Reading a nanobody interface on ribonuclease VapC

The binder covers a mostly helical surface of ribonuclease VapC, where leucines and aromatic side chains lie beside aspartates and threonines. No experiments were done: every structure and every effect on binding comes from a model.

Target sequence: MSYLIDTNVLSELRRRSPDPGVAAWFAQRPATTLYVSVLTLGEIRKGIEGVTDDRRRQALLDWLETDLPAFFTGRVLPIDRAVADRWGRLVAAAGRPLPAIESLLAATALTHDLVLVTRNSKDFAGLPVVTLNPWST

Starting nanobody: QVQLVESGGGLVQAGGSLRLSCAASGSTSGINAMGWYRQAPGKQRDFLAVITRGGITDYADSVKGRFTISRDNAKNTAYLQMNSLKVEDTAVYYCAAFFLKPVFAKYWGQGTQVTVSS

Numbering runs sequentially along each chain, without an antibody scheme. Changed residues belong to the binder, and the residues they touch belong to the target. Each trial modifies the baseline, the best design so far.

Is predicted binding preserved in the K101R, V103S variant? In CDR3, Lys101 rests on the target's Ala27 and Val103 on Phe26. It is preserved and improved, and this variant becomes the baseline. Arg101 lies against Phe26 and Ala27 and hydrogen bonds to the Arg29 backbone, while Ser103 only grazes Leu13. Arginine's long reach and hydrogen-bond donors plausibly suit exposed backbone, though neither change is tested alone.

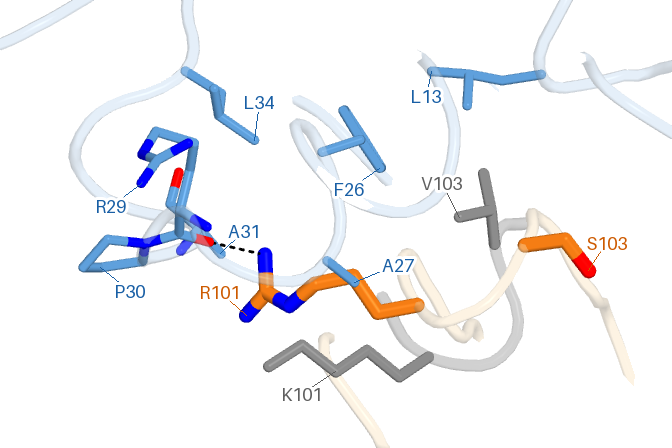
K101R and V103S near Leu13, Phe26, Ala27 and Arg29, with old side chains gray, new ones orange and target residues blue. The close-ups each come from a single predicted structure, whose polar contacts are dashed; the text counts only contacts that most of the models share.

Should F98Y with L100F bind better or worse than the baseline? In CDR3, Phe98 covers Thr66, Asp67, Ala70 and Phe71, and Leu100 touches Phe26, Ala31 and Phe71. Far worse, the model predicts. It finds no reliable binding position, so contacts cannot explain the loss.

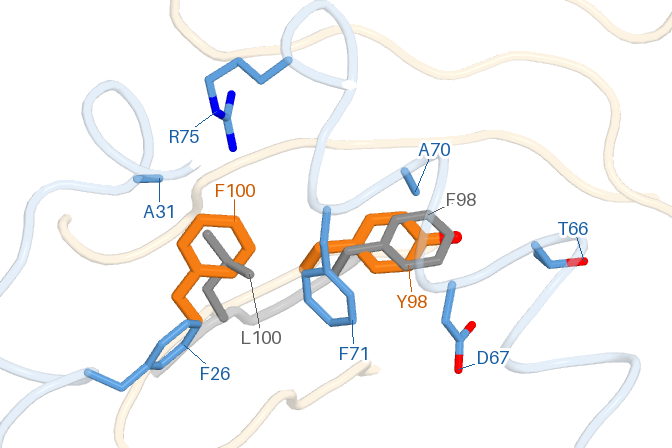
F98Y and L100F near Phe26, Thr66, Asp67 and Phe71.

Is the V50I, I56G, L100F variant a stronger binder in the model? In CDR2, Val50 touches Ala70 and Thr73, and Ile56 touches Thr73; Leu100 sits as before. Yes, stronger, and all three changes carry forward. Phe100 meets Asp67, Ala70 and Phe71, Ile50 brushes Thr66 and Ala70, and Gly56 makes no lasting contact. The binder shifts: its framework Tyr37 leaves Thr66 to hydrogen bond with Asp62, and its Gln44 reaches Gln58. The gain may come from this new seating as a whole.

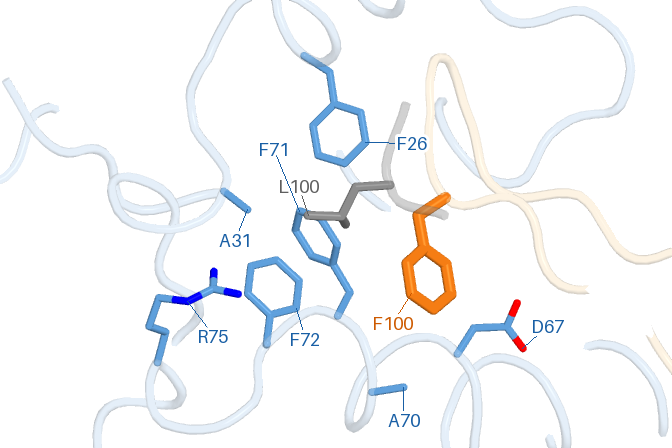
L100F near Phe26, Asp67, Ala70 and Phe71.

Do T28V, F98Y and F99V improve predicted binding, or are they a liability? Phe98 now rests on Thr66 and Asp67, while Thr28 in CDR1 and Phe99 in CDR3 have no consistent contact. They are a large liability. Tyr98 keeps the same partners and neither valine gains any, so the contacts leave this unexplained.

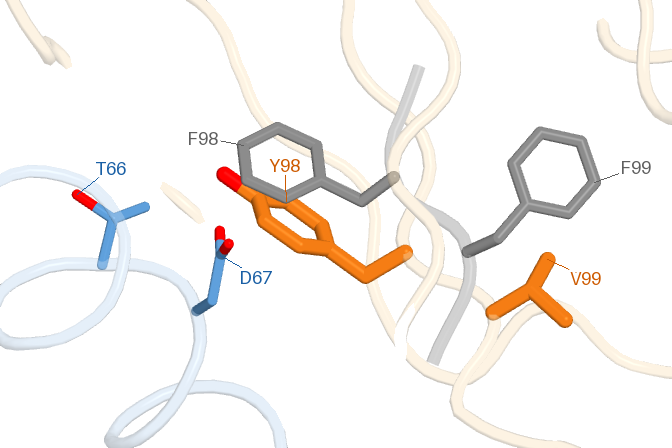
F98Y and F99V with Thr66 and Asp67.

Is modelled binding preserved with just T28V and F98Y? Again, Thr28 is clear of the target and Phe98 lies on Thr66 and Asp67. No, it is greatly reduced. Tyr98 moves to Ala27, and the binder loses Arg101's bond to the Phe26 backbone and Phe104's contact with Asp67. F99V is therefore not needed for a loss, but these two changes remain entangled.

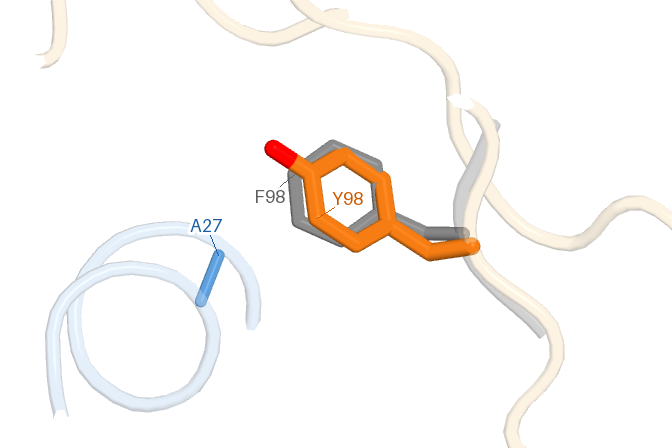
F98Y near Ala27, with the old binder overlaid on the new pose.

Would I50L, F98W and F104D be expected to bind better or worse? Ile50 skims Thr66 and Ala70, and Phe98 touches Thr66 and Asp67. Phe104, in CDR3, nestles among Leu13, Phe26, Trp63, Asp67, Leu68 and Phe71, with a backbone hydrogen bond to Leu13. Predicted binding drops sharply, and no dependable pose emerges. Aspartate seems ill suited to a greasy pocket beside another acid, although the other changes may contribute.

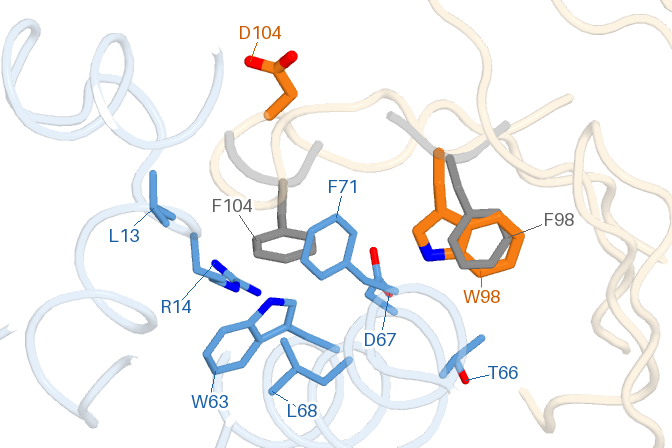
F98W and F104D, overlaid on the earlier pose, near Leu13, Trp63, Asp67 and Phe71.

Is the I50L, P102I, S103V variant predicted to be stronger? Ile50 lightly touches Thr66 and Ala70, Pro102 grazes Leu13, Ala23, Phe26 and Ala27, and Ser103 rests on Leu13. No, much weaker, and the model cannot place it with confidence. Proline may hold CDR3 in a useful shape, but its role is not isolated.

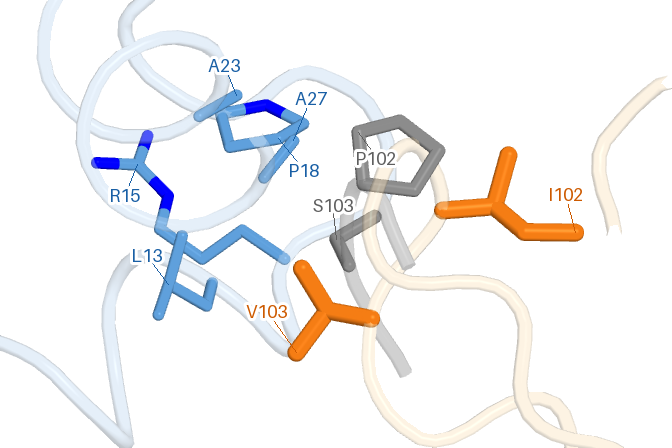
P102I and S103V near Leu13, Pro18, Ala23 and Ala27.

Do F100L, R101K and S103V help or harm computed binding? Phe100 lies on Asp67, Ala70 and Phe71, and Ser103 on Leu13. Arg101 bonds to the backbone of Phe26, Ala27 and Arg29 and leans on Phe26 and Phe71. They harm it greatly. Leu100 touches Ala31 and Phe71, Val103 touches Phe71, and Lys101 merely brushes Ala27. The binder slides, losing its framework contacts with Asp62 and Gln58, which suggests that CDR3 helps set the whole pose.

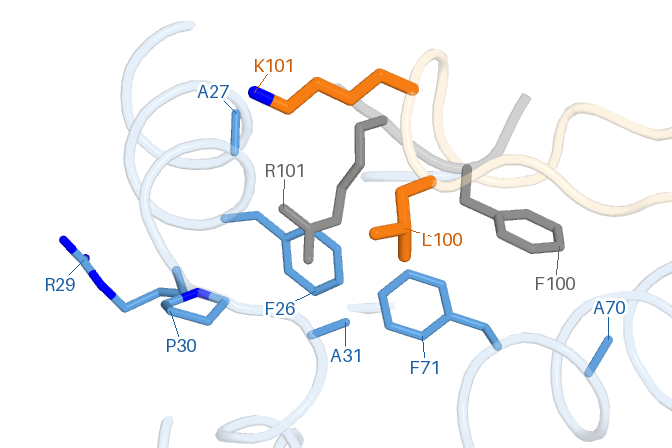
F100L and R101K near Phe26, Ala27, Arg29 and Phe71.

Does predicted binding survive F98Y and P102R? Phe98 sits on Thr66 and Asp67, and Pro102 lightly meets Leu13, Ala23, Phe26 and Ala27. No, it is reduced. The binder docks differently, with Tyr98 on Ala27 and Arg102 just reaching Asp67. Losing proline's rigidity could matter, but Tyr98 has also moved this way with proline present.

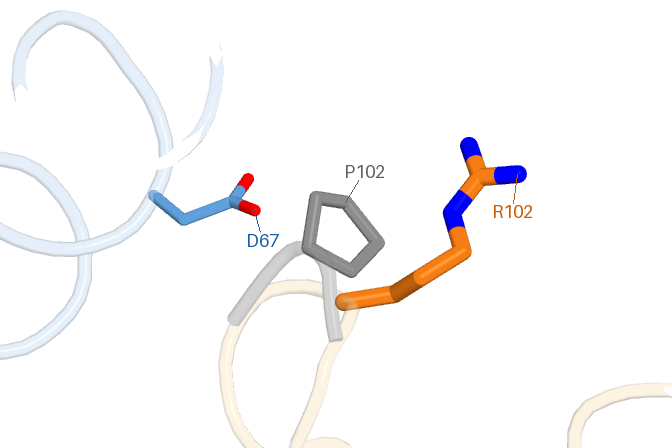
P102R near Asp67, with the old binder overlaid on the new pose.

Is the forecast for I50L, F100I and S103D better or worse than the baseline? Ile50 grazes Thr66 and Ala70, Phe100 covers Asp67, Ala70 and Phe71, and Ser103 touches Leu13. Far worse, with no trustworthy pose. Losing a ring and putting a charge against leucine could both hurt. I50L also recurs in these unplaced variants, though never alone.

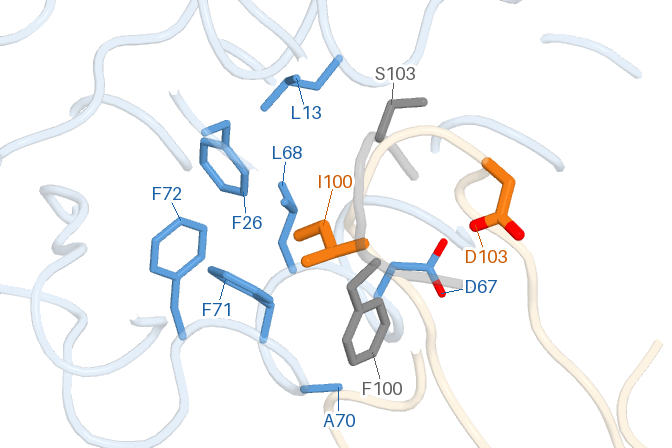
F100I and S103D near Leu13, Asp67, Ala70 and Phe71.

Do I50P and S103G make a stronger predicted binder? Ile50 sits lightly by Thr66 and Ala70, and Ser103 against Leu13. No, a much weaker one. Pro50 presses on Ala70 and Thr73, Gly103 scarcely reaches Leu13, and the framework again leaves Asp62 and Gln58. Proline may distort its strand, while glycine may loosen CDR3.

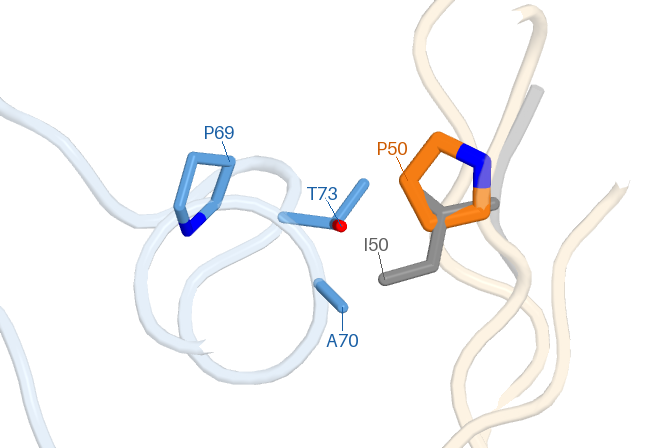
I50P near Pro69, Ala70 and Thr73, with the old binder overlaid on the new pose.

Are F100W, R101K and F104Y a gain or a liability in the model? Phe100 touches Asp67, Ala70 and Phe71, Arg101 grips the backbone of Phe26, Ala27 and Arg29, and Phe104 fills its hydrophobic pocket. A large liability. Trp100 settles on Phe26, Leu68 and Phe71, and Lys101 retains only the Arg29 hydrogen bond. Tyr104 bonds to Asp67 but stops packing against Leu13, Phe26, Leu68 and Phe71. Its hydroxyl may draw the ring out of the pocket.

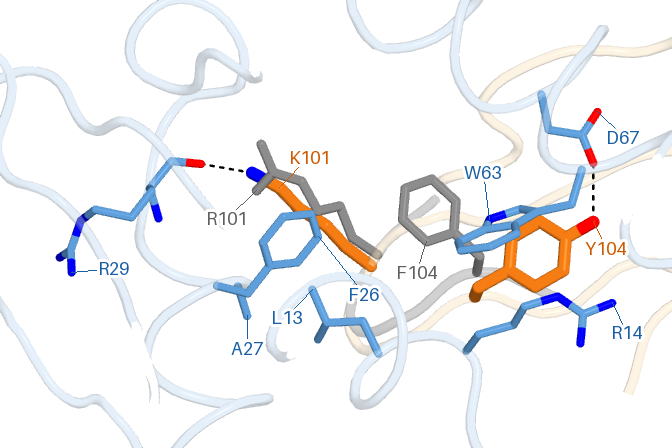
R101K and F104Y near Leu13, Phe26, Arg29, Trp63 and Asp67.

Is computed binding preserved with I50V, R101G and K106L? Ile50 brushes Thr66 and Ala70, Arg101 holds the backbone around Ala27, and Lys106 in CDR3 forms salt bridges with Asp62 and Asp67. No, it falls steeply, leaving no credible pose. Glycine and leucine cannot supply those polar side-chain interactions, which is a likely cause.

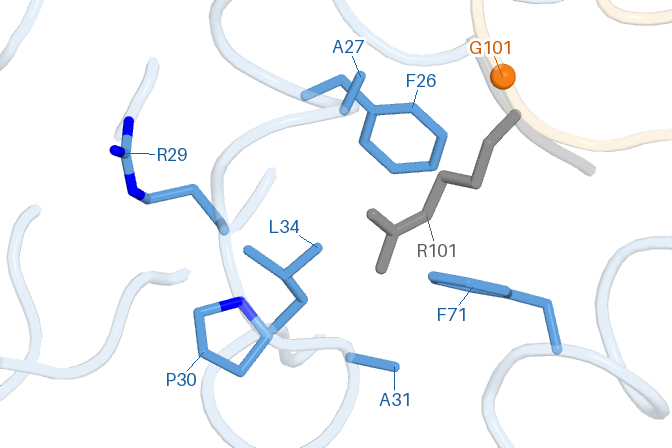
R101G, overlaid on the earlier pose, near Phe26, Ala27 and Arg29.

Should F100N and F104K raise or lower predicted binding? Both phenylalanines touch Asp67 and Phe71, and Phe104 extends toward Leu13, Phe26, Trp63 and Leu68. They lower it greatly. Asn100 hardly touches Ala31 and Phe71, Lys104 keeps only a hydrogen bond involving backbone with Asp67, and the framework slips off Asp62 and Gln58. Polar side chains probably cannot replace the rings on this nonpolar patch.

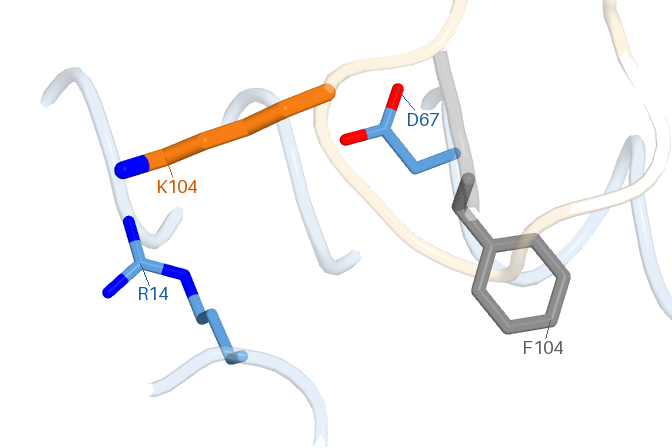
F104K near Arg14 and Asp67, with the old binder overlaid on the new pose.

Is the N32D, F98Y, A105S variant stronger by prediction? Phe98 lies on Thr66 and Asp67, while Asn32 in CDR1 and Ala105 in CDR3 have no persistent contact. Yes, stronger, and it becomes the baseline. Tyr98 keeps that packing and adds a hydrogen bond to Thr66, Ser105 brushes Asp67, and Asp32 stays clear. The new bond may help, but every earlier variant containing F98Y loses, so any benefit appears to depend on the accompanying changes.

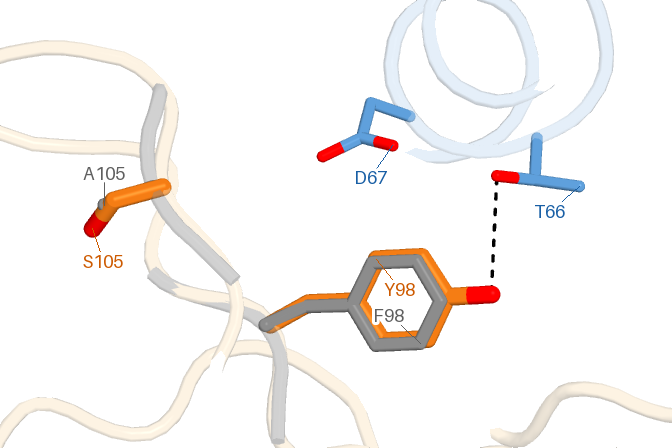
F98Y and A105S with Thr66 and Asp67.

Do F100W and S103Q improve modelled binding, or are they a liability? Phe100 covers Asp67, Ala70 and Phe71, and Ser103 touches Leu13. Neither; they are about neutral, and the baseline stands. Trp100 keeps the same partners and hydrogen bonds to Asp67. Gln103 touches Leu13 and Pro18 and bonds to the Arg16 backbone. These bonds may only repay the cost of displacing water.

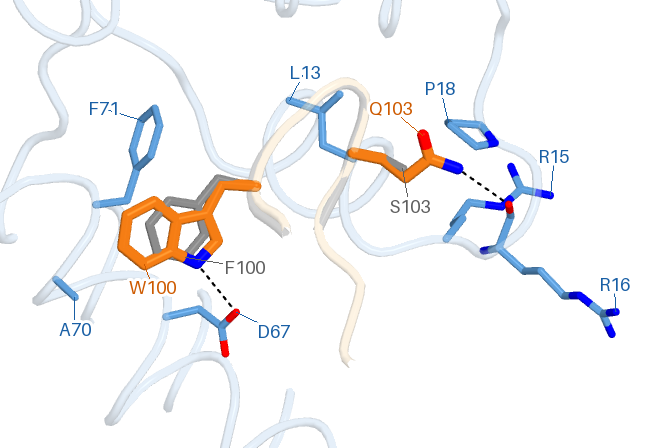
F100W and S103Q near Leu13, Arg16, Pro18, Asp67 and Phe71.

The best design carries N32D, V50I, I56G, F98Y, L100F, K101R, V103S and A105S. It has a confidently modelled interface and is predicted to bind far better than the start.

Final nanobody: QVQLVESGGGLVQAGGSLRLSCAASGSTSGIDAMGWYRQAPGKQRDFLAIITRGGGTDYADSVKGRFTISRDNAKNTAYLQMNSLKVEDTAVYYCAAYFFRPSFSKYWGQGTQVTVSS

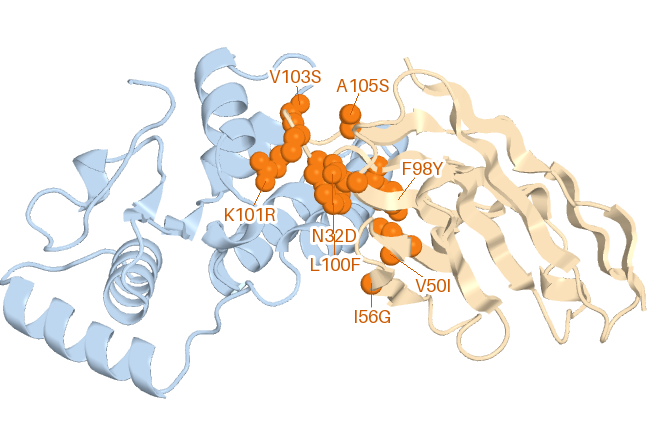
The final complex, with the target pale blue, the binder pale orange and side chains that differ from the start as orange spheres.

On this target, the predictions favor an interface carried by CDR3. They favor phenylalanine at binder position 104 for the pocket around Leu13, Phe26, Trp63 and Leu68, and an aromatic ring at 100 over Ala70 and Phe71. Arginine at 101 suits the backbone of Phe26, Ala27 and Arg29, and lysine at 106 complements Asp62 and Asp67. Tyrosine at 98 can bond to Thr66 in the right setting, and serine or glutamine at 103 can sit against Leu13. The preferred pose also puts the binder's Tyr37 on Asp62, Gln44 on Gln58 and Phe47 on Thr66.

The predictions argue against charged or hydroxyl-bearing side chains at 104, nonaromatic ones at 100, and replacing Ile50, Arg101, Pro102 or Lys106. Because every trial combines changes, each of these single-position preferences remains an inference.